Student: This site mixes charged, small polar and hydrophobic side chains across helices and loops. How can an antibody suit them all? The target is an XRE-family helix-turn-helix transcriptional regulator from Hyphomicrobiales.

Target: MLQANQIRAARALLNWSQSELVEKTGLSLTTVRRMEDEKIGPERSSAGNVATVTKVLEEAGILFLEAGHAIEGGPGVRMVK

Starting Fv: VH: EVQLQESGPSLVKPSQTLSLTCSVTGDSITSDEWSWIRKFPGNKLEYMGYISLTGKTYYHPSLKSRISITRDTSKNQYYLQLNSVTTEDTATYYCASDDGEVWGAGTTVTVSS VL: DIVLTQSPATLSVTPGDSVSLSCRASQSIYWNLHWYQQKSHESPRLLIKYADISVSGIPSRFSGSGSGTDFTLSINSVETEDFGMYFCQQDESKPYTFGGGTKLEIK

Structure prediction before any mutation:
Amino acid sequence: MLQANQIRAARALLNWSQSELVEKTGLSLTTVRRMEDEKIGPERSSAGNVATVTKVLEEAGILFLEAGHAIEGGPGVRMVK
Amino acid sequence: EVQLQESGPSLVKPSQTLSLTCSVTGDSITSDEWSWIRKFPGNKLEYMGYISLTGKTYYHPSLKSRISITRDTSKNQYYLQLNSVTTEDTATYYCASDDGEVWGAGTTVTVSS
Amino acid sequence: DIVLTQSPATLSVTPGDSVSLSCRASQSIYWNLHWYQQKSHESPRLLIKYADISVSGIPSRFSGSGSGTDFTLSINSVETEDFGMYFCQQDESKPYTFGGGTKLEIK
């Protein structure tokens, strides 16, 4: 499941502000901020909104990884646990 | 501390344009998303629209033909323009951050001949 | 448009009572439901965001619950400063809409 910190990390890898994510997704800044909020997160958002954010970030070159998975790709960062 | 204050006329004649200003202090208007909401007599609230931090706008479909929300980043102000008003546009108008955490005090506008 | 129906329209209580205010959406809005208080001659004040998240500085006697179409604002031990209008608002689907409000008044 996509997590708030993964969205923030994806933006950082792309060197995007939240403004760029708003532009690319067409979602409101309020929606983007709530999806990136640790207390709320994407699990509280509709499946359509999460899919829109995921698609935009993936089309920009982001590869989202599940815990423990290793896939060939460019430089990235990962939490230990 | 972010503060918002509405300003503009309290009386507008039918068929004229209603123009309101929201002055924002304590934050840059380019760092957030800003909305206009109005409250009709009888306590009905209507979300009118917002201006994004990039300057892109959203408008309520029922208002789309007559509403404009704009900003001046050098003055840290954003604006409401509502064309062709009728008495049904009589309301208290609020500017607010789009997340609803900060509101102006509101300004009552009466549309009357 | 998503219609938010608030009930009851008026709720008369004595300070110290605990009350629940209802907001029902015409279709699922997931958790995208927010509660506002508006006292006479004041601007709306956000109490609860995203169905059940308390806003900083709001007294703990206010809490929210629900998801999907059925939402509740609870006020435990109503205080005299709590009387006024309460509105729910959704931002899941444009146009964003408000409920018709519940008036909380002294019995």
């Amino acid at each position: 499941m996509l997590q708030a910190n993964q969205i923030r990390a994806a933006r950082a890898l792309l060197n995007w502000s939240q403004s760029e994510l708003v532009e690319k997704t067409g979602l409101s800044l309020t929606t983007v901020r709530r999806m990136e909020d640790e207390k709320i997160g994407p699990e509280r958002s509709s499946a359509g909104n999460v899919a829109t954010v995921t698609k935009v970030l993936e089309e920009a070159g982001i590869l989202f990884l599940e815990a423990g998975h290793a896939i060939e790709g460019g430089p990235g960062v990962r939490m230990v646990k | 501390e972010v503060q918002l204050q509405e300003s503009g006329p309290s009386l507008v004649k039918p068929s004229q344009t209603l123009s309101l200003t929201c002055s924002v202090t304590g934050d840059s208007i380019t760092s957030d998303e800003w909305s206009w909401i109005r409250k009709f007599p009888g306590n009905k609230l209507e979300y009118m629209g917002y201006i994004s931090l990039t300057g892109k706008t959203y408008y309520h479909p029922s208002l789309k033909s007559r509403i404009s929300i704009t900003r001046d980043t050098s003055k840290n102000q954003y604006y409401l323009q509502l064309n062709s008003v009728t008495t049904e546009d009589t309301a208290t108008y609020y500017c607010a951050s789009d997340d609803g955490e900060v509101w102006g005090a509101g300004t009552t506008v009466t549309v009357s001949s | 448009d998503i219609v938010l129906t608030q009930s009851p329209a008026t709720l008369s209580v004595t300070p110290g009572d605990s009350v629940s205010l209802s907001c029902r959406a015409s279709q699922s809005i997931y958790w995208n439901l927010h509660w506002y208080q508006q006292k006479s001659h004041e601007s709306p004040r956000l109490l609860i965001k995203y169905a059940d998240i308390s806003v900083s500085g709001i007294p703990s006697r206010f809490s929210g619950s629900g998801s999907g179409t059925d939402f509740t604002l609870s006020i435990n031990s109503v205080e005299t400063e709590d009387f006024g209008m309460y509105f729910c608002q959704q931002d899941e689907s444009k146009p964003y809409t408000f409920g018709g409000g519940t008036k909380l008044e002294i019995k």

Tutor: Each chain is numbered sequentially; residues without VH or VL belong to the target. Every structure and effect on binding here is computed, not measured. The starting design, our reference, has no reliable pose, so its contacts are unknown.

Student: What happens with VH L53V plus VL Y30G, V55A and E92F?

Tutor: Predicted affinity falls, and no dependable pose emerges to explain why.

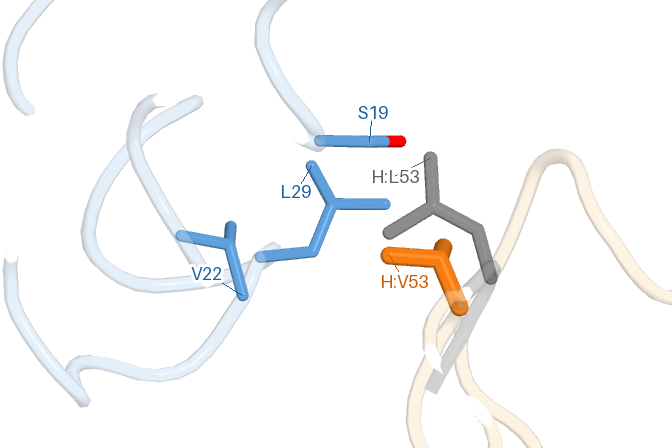
VH L53V near S19, V22 and L29, with old side chains gray, new ones orange and target residues blue. These views use one predicted model apiece and draw its polar contacts as dashes; the text counts only contacts that most of the models share.

Student: And VH S52P with T54V, in CDR-H2?

Tutor: The pair ranks lower, its placement still uncertain.

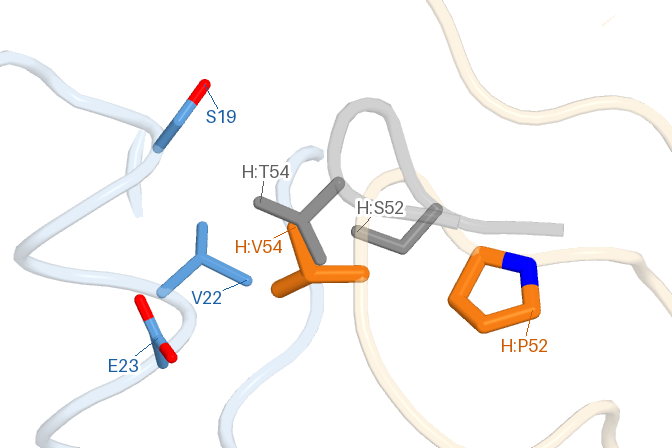
VH S52P and T54V near S19, V22 and E23.

Student: VH S52G and D99F with VL D91P?

Tutor: Predicted affinity decreases. Both third loops lose an acid, but no trustworthy pose links that to the result.

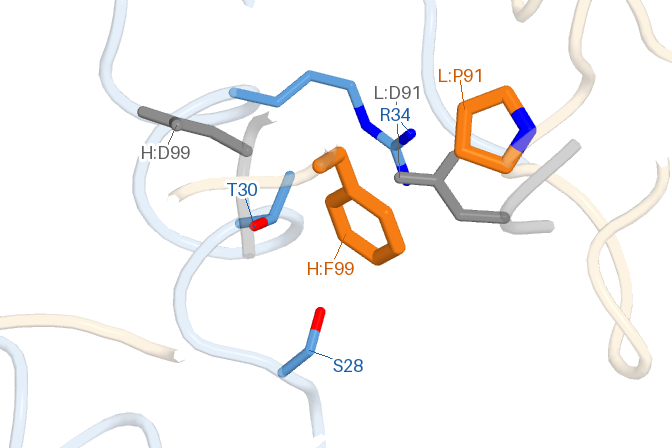
VH D99F and VL D91P near S28, T30 and R34.

Student: How about VH S31L, Y50Q and T54H with VL Y50W?

Tutor: These are expected to reduce affinity, and the docking stays unresolved.

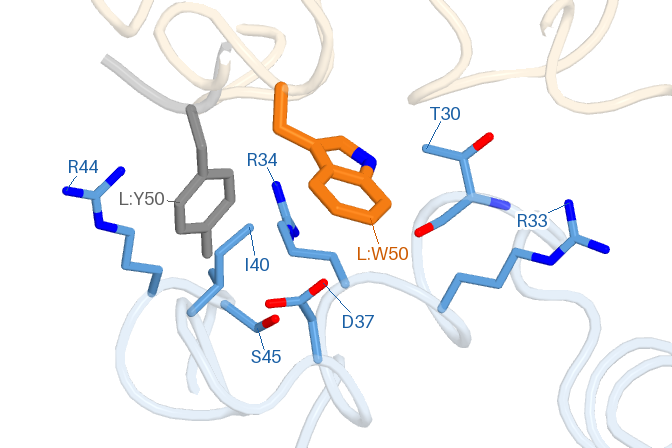
VL Y50W near R34, I40 and R44.

Student: VH Y50W and L53F with VL Y30R?

Tutor: This trial ranks lower, again without interpretable contacts.

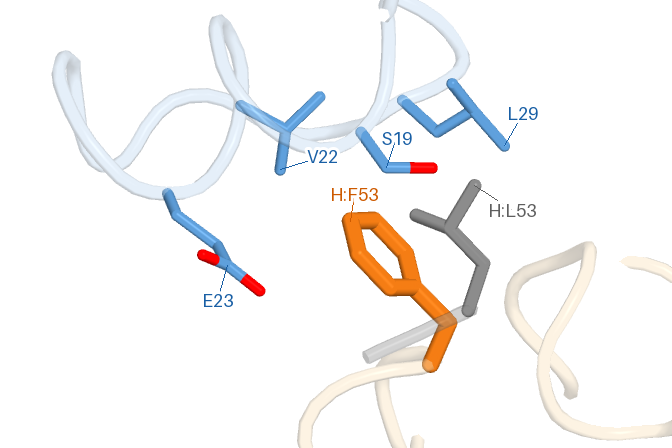
VH L53F near S19, V22 and L29.

Student: VH L53V with VL Y50E and E92F?

Tutor: Predicted affinity rises sharply, giving a new reference with a defined pose. VL E50 forms a salt bridge with R34, lies against I40 and makes a backbone hydrogen bond with R44. VH V53 nestles against S19, V22 and L29, while VL F92 grazes S46. The valine and phenylalanine also appeared in the first trial, so I suspect the acid facing arginine matters most, though it isn't isolated.

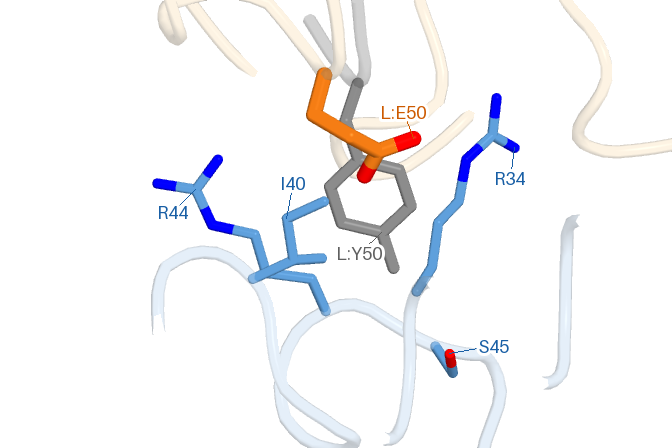
VL Y50E near R34, I40 and R44.

Student: Next, VH D32N and E33D with VL Y30G. What do the old residues touch?

Tutor: VH D32 pairs with R33, VH E33 contacts S28 and hydrogen-bonds to L29 and T30, and VL Y30 brushes R44. Predicted affinity increases, so all three edits stay. VH N32 only skims L29 and R33, VH D33 still contacts L29 and bonds to its backbone, and VL G30 has no steady partner. These sparser contacts don't explain the gain.

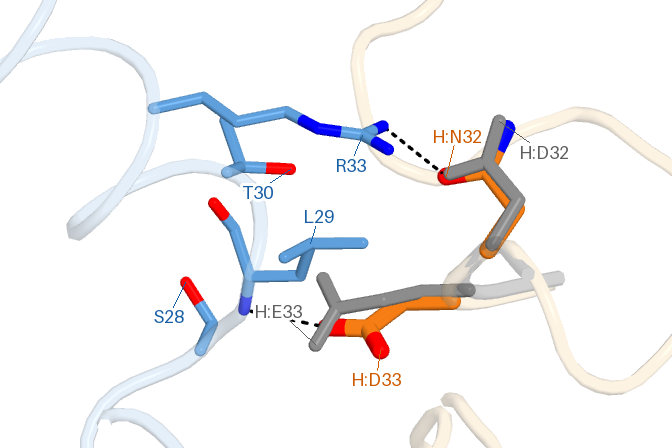
VH D32N and E33D near L29, T30 and R33.

Student: VH S31G and D99T with VL E50K and D52E?

Tutor: VH S31 skims L29 and R33, VH D99 skims T30, and VL E50 and D52 form salt bridges with R34 and R44 respectively. Predicted affinity falls steeply, and the pose becomes unreliable. Lysine beside arginines plausibly turns attraction into repulsion.

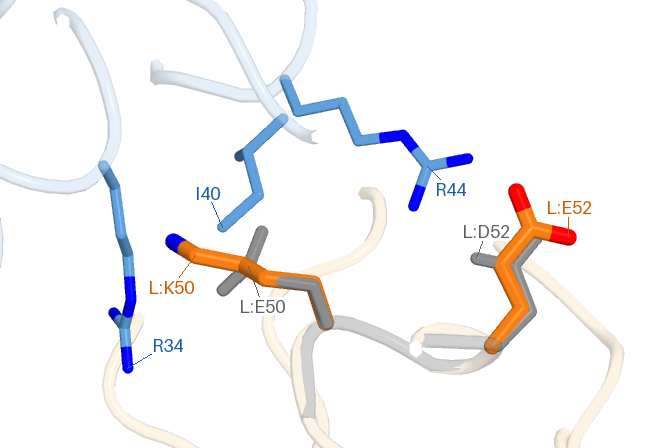
VL E50K and D52E overlaid on the reference pose, near R34, I40 and R44.

Student: VH S31N and K56R with VL N32G and V55A?

Tutor: Besides VH S31's light contacts, VL N32 brushes R34 and R44; the other two lack steady partners. The set ranks higher and becomes the reference. VH N31 gains a backbone hydrogen bond with R33, and VH R56 grazes V22, E23 and G26, while neither VL position holds a contact. The new bond may help, but the credit is shared.

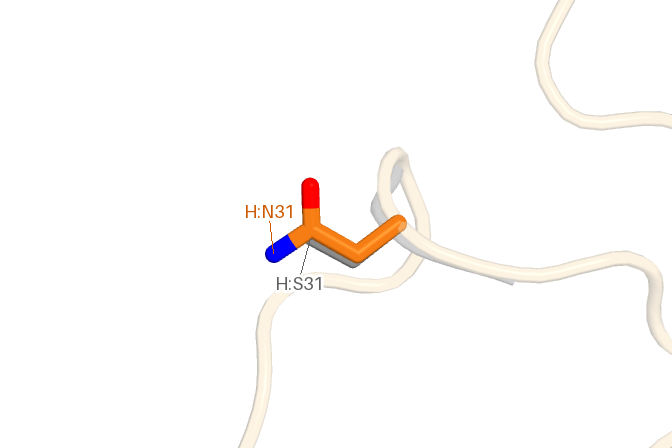
VH S31N, with no target residue close enough to show.

Student: VH D98Y with VL F92M?

Tutor: VH D98 hydrogen-bonds to T30, and VL F92 now rests against S46. Predicted affinity decreases greatly. The tyrosine meets T30 without bonding, and the methionine only brushes R44 and S46. VH D33 gains a bond to T30, but VL H34 loses its bond to R34, and VH V53 and T54 lose S19 and E23 respectively. The bulky ring may shift the whole fit.

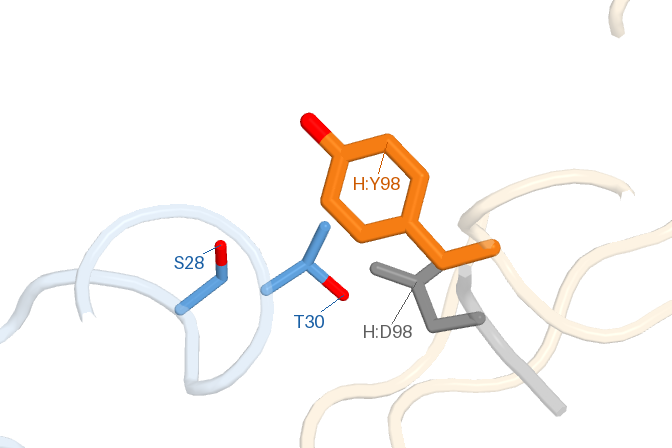
VH D98Y near S28 and T30.

Student: VH N31S and N32D with VL G32T and E50Y?

Tutor: Both VH asparagines now bond to R33, VL G32 is free, and VL E50 holds R34, I40 and R44. The trial ranks far lower, with no credible pose. Losing the salt bridge to R34 is a likely contributor.

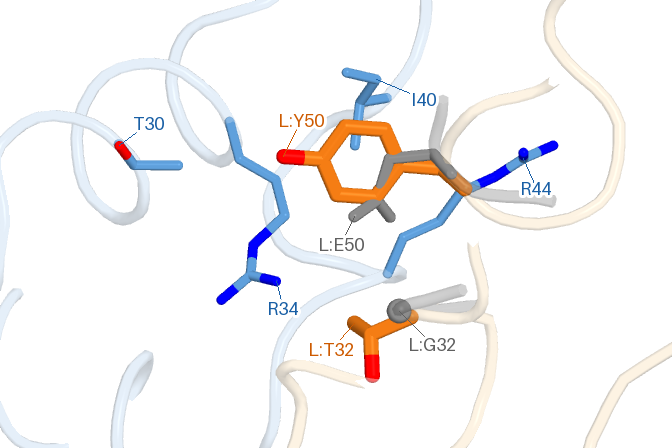
VL E50Y and G32T near R34, I40 and R44.

Student: VH T30S, N32L and R56Y?

Tutor: VH T30 grazes S19, VH N32 bonds to R33, and VH R56 skims V22, E23 and G26. Predicted affinity falls. The serine and tyrosine find no steady partner, and the leucine merely brushes L29 and R33. Its side chain cannot accept arginine's hydrogen bond, which may contribute.

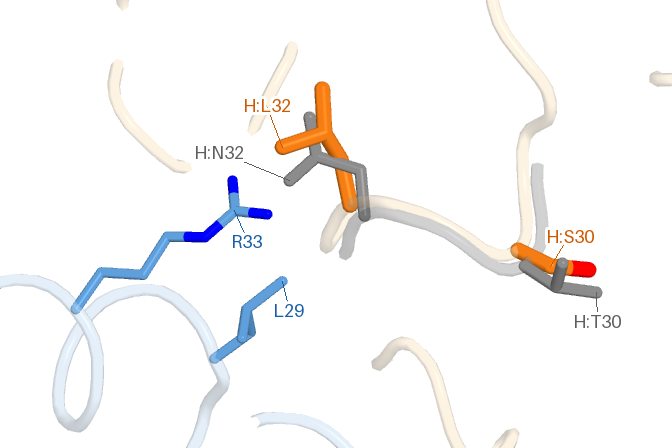
VH N32L and T30S near L29 and R33.

Student: VH T30A and V53L with VL D91N and F92Y?

Tutor: In that order, the old residues touch S19, the S19/V22/L29 patch, R34 through a salt bridge, and S46. These edits are expected to reduce affinity greatly. The leucine and tyrosine keep their predecessors' partners, while the alanine loses S19. VL N91 offers R34 only a neutral hydrogen bond, and VL H34's bond disappears, suggesting that R34 needs the charge.

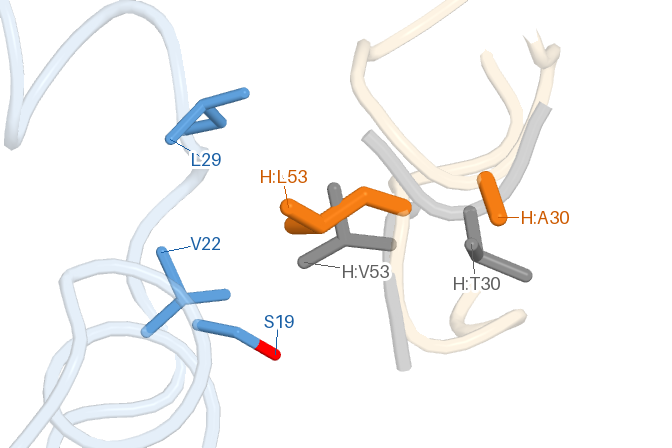
VH V53L and T30A near S19, V22 and L29.

Student: VH S52G with VL S93T?

Tutor: Neither serine steadily contacts the target. Predicted affinity rises, and both edits carry forward. The new residues make no steady contact either, but VH D33 gains a hydrogen bond to T30. Perhaps glycine gives it room to settle.

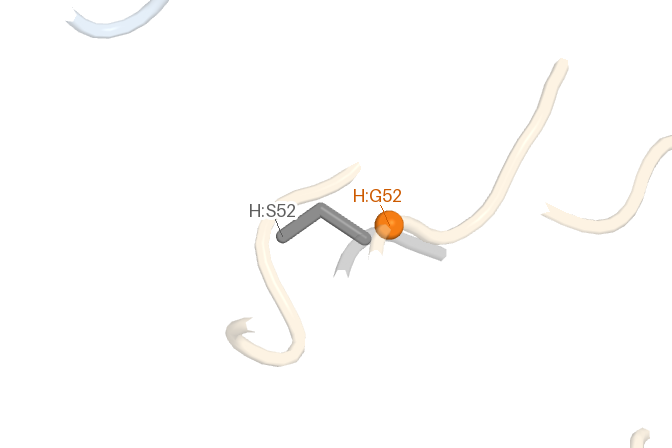
VH S52G, with no target residue close enough to show.

Student: VH D98Q and D99Q with VL E50Y and D91Q?

Tutor: The VH acids meet T30, and both VL acids pair with R34. The design ranks much lower. Both VH glutamines contact T30, with VH Q98 keeping the hydrogen bond. VL Y50 bonds to R34 and retains I40 and R44, but VL Q91 and H34 let go of R34. Neutral hydrogen bonds apparently cannot replace its salt bridges.

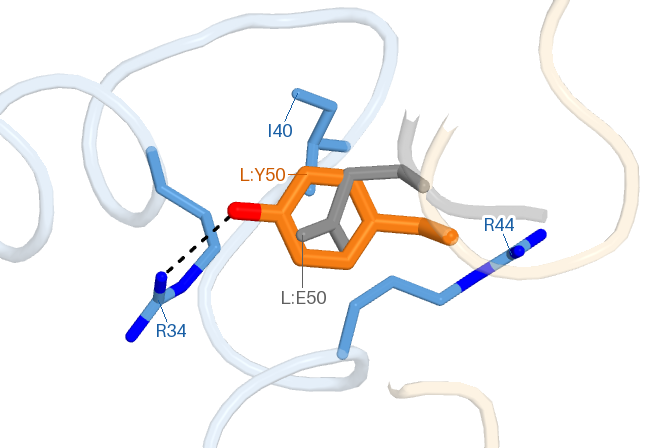
VL E50Y near R34, I40 and R44.

Student: VH D33S and T54V?

Tutor: VH D33 bonds to the backbone of L29 and T30 and to T30's side chain; VH T54 leans on E23. Predicted affinity decreases. The serine only grazes L29, and the valine skims S19, V22 and E23. Serine is probably too short, and lacks the charge, to hold those backbone NH groups.

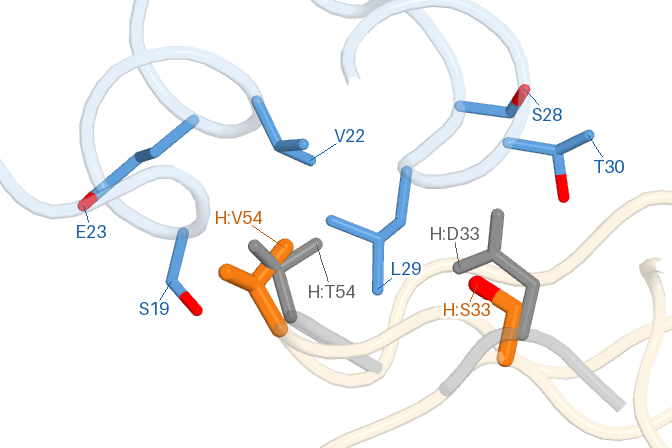
VH D33S and T54V near E23, L29 and T30.

Student: VH N31Q and D99N with VL E50L?

Tutor: VH N31 has its backbone bond with R33, VH D99 brushes T30, and VL E50 pairs with R34. This ranks lower. The VH contacts persist, and the leucine still meets R34, I40 and R44, but the salt bridge goes and VL I53 loses K39. Filling the space seems insufficient without the charge.

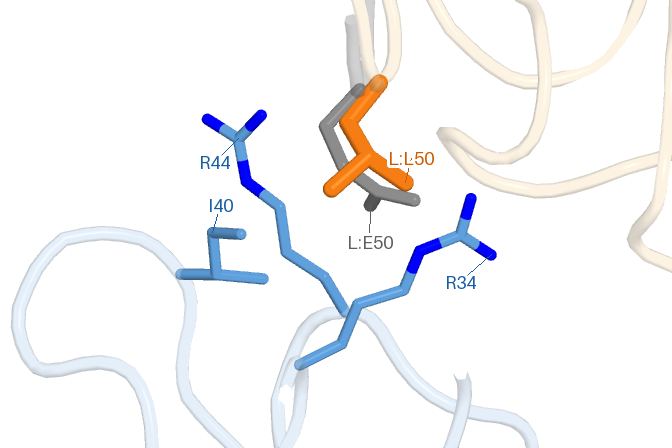
VL E50L near R34, I40 and R44.

Student: VH N31S and N32D with VL G32R and F92R?

Tutor: The asparagines bond to R33, VL G32 is free, and VL F92 covers S46. Predicted affinity falls a long way. VH S31 keeps the backbone bond and VH D32 gains a salt bridge with R33. VL R32 bonds to R44's backbone and S45 but crowds the positive R34. VL R92 loses S46, and VH D33 loses a bond to T30. Repulsion and lost contacts probably outweigh the additions.

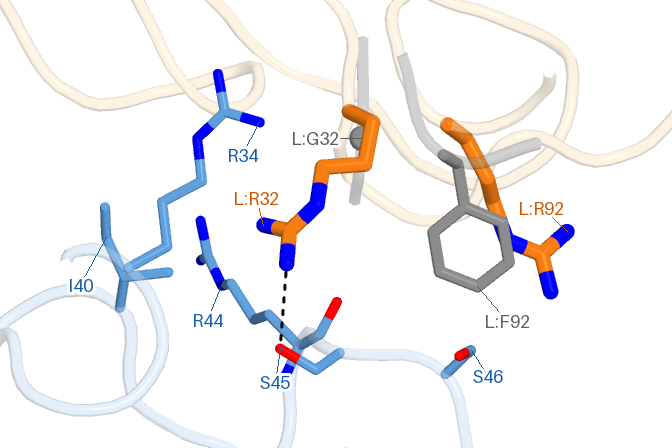
VL G32R and F92R near R34, R44, S45 and S46.

Student: Which design comes out best?

Tutor: The reference carrying VH S52G and VL S93T, which has a confidently modelled interface and ranks far above the start.

Its sequence: VH: EVQLQESGPSLVKPSQTLSLTCSVTGDSITNNDWSWIRKFPGNKLEYMGYIGVTGRTYYHPSLKSRISITRDTSKNQYYLQLNSVTTEDTATYYCASDDGEVWGAGTTVTVSS VL: DIVLTQSPATLSVTPGDSVSLSCRASQSIGWGLHWYQQKSHESPRLLIKEADISASGIPSRFSGSGSGTDFTLSINSVETEDFGMYFCQQDFTKPYTFGGGTKLEIK

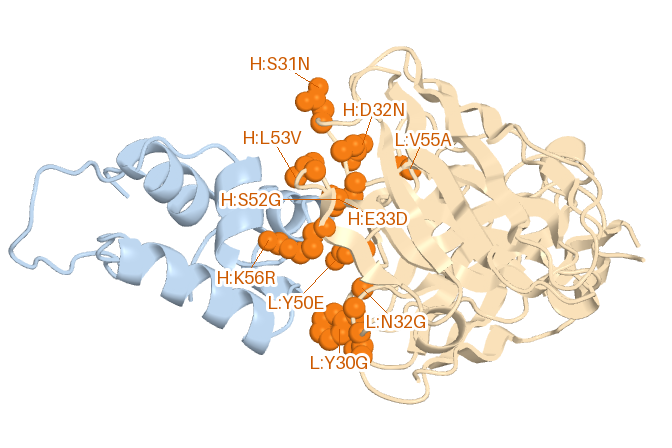
The final complex, with target pale blue, binder pale orange and changed side chains as orange spheres.

Student: So what does this target want?

Tutor: The predictions favor acids around two arginines: VL E50 and D91 at R34, supported by VL H34, and VL D52 at R44. They favor short acids, VH D33 and D98, around L29 and T30, and hydrogen bonds from VH N31 and N32 to R33. Shape contacts complete the interface: VH V53 on S19, V22 and L29, VH Y50 on S28, VH T54 on E23, VL W31 on R44, VL I53 on K39 and I40, and VL F92 on S46.

They disfavor positive charge near R34, neutral replacements for its acidic partners, a bulky ring at VH 98 and serine at VH 33. Because the edits came in groups, each of these preferences remains an inference.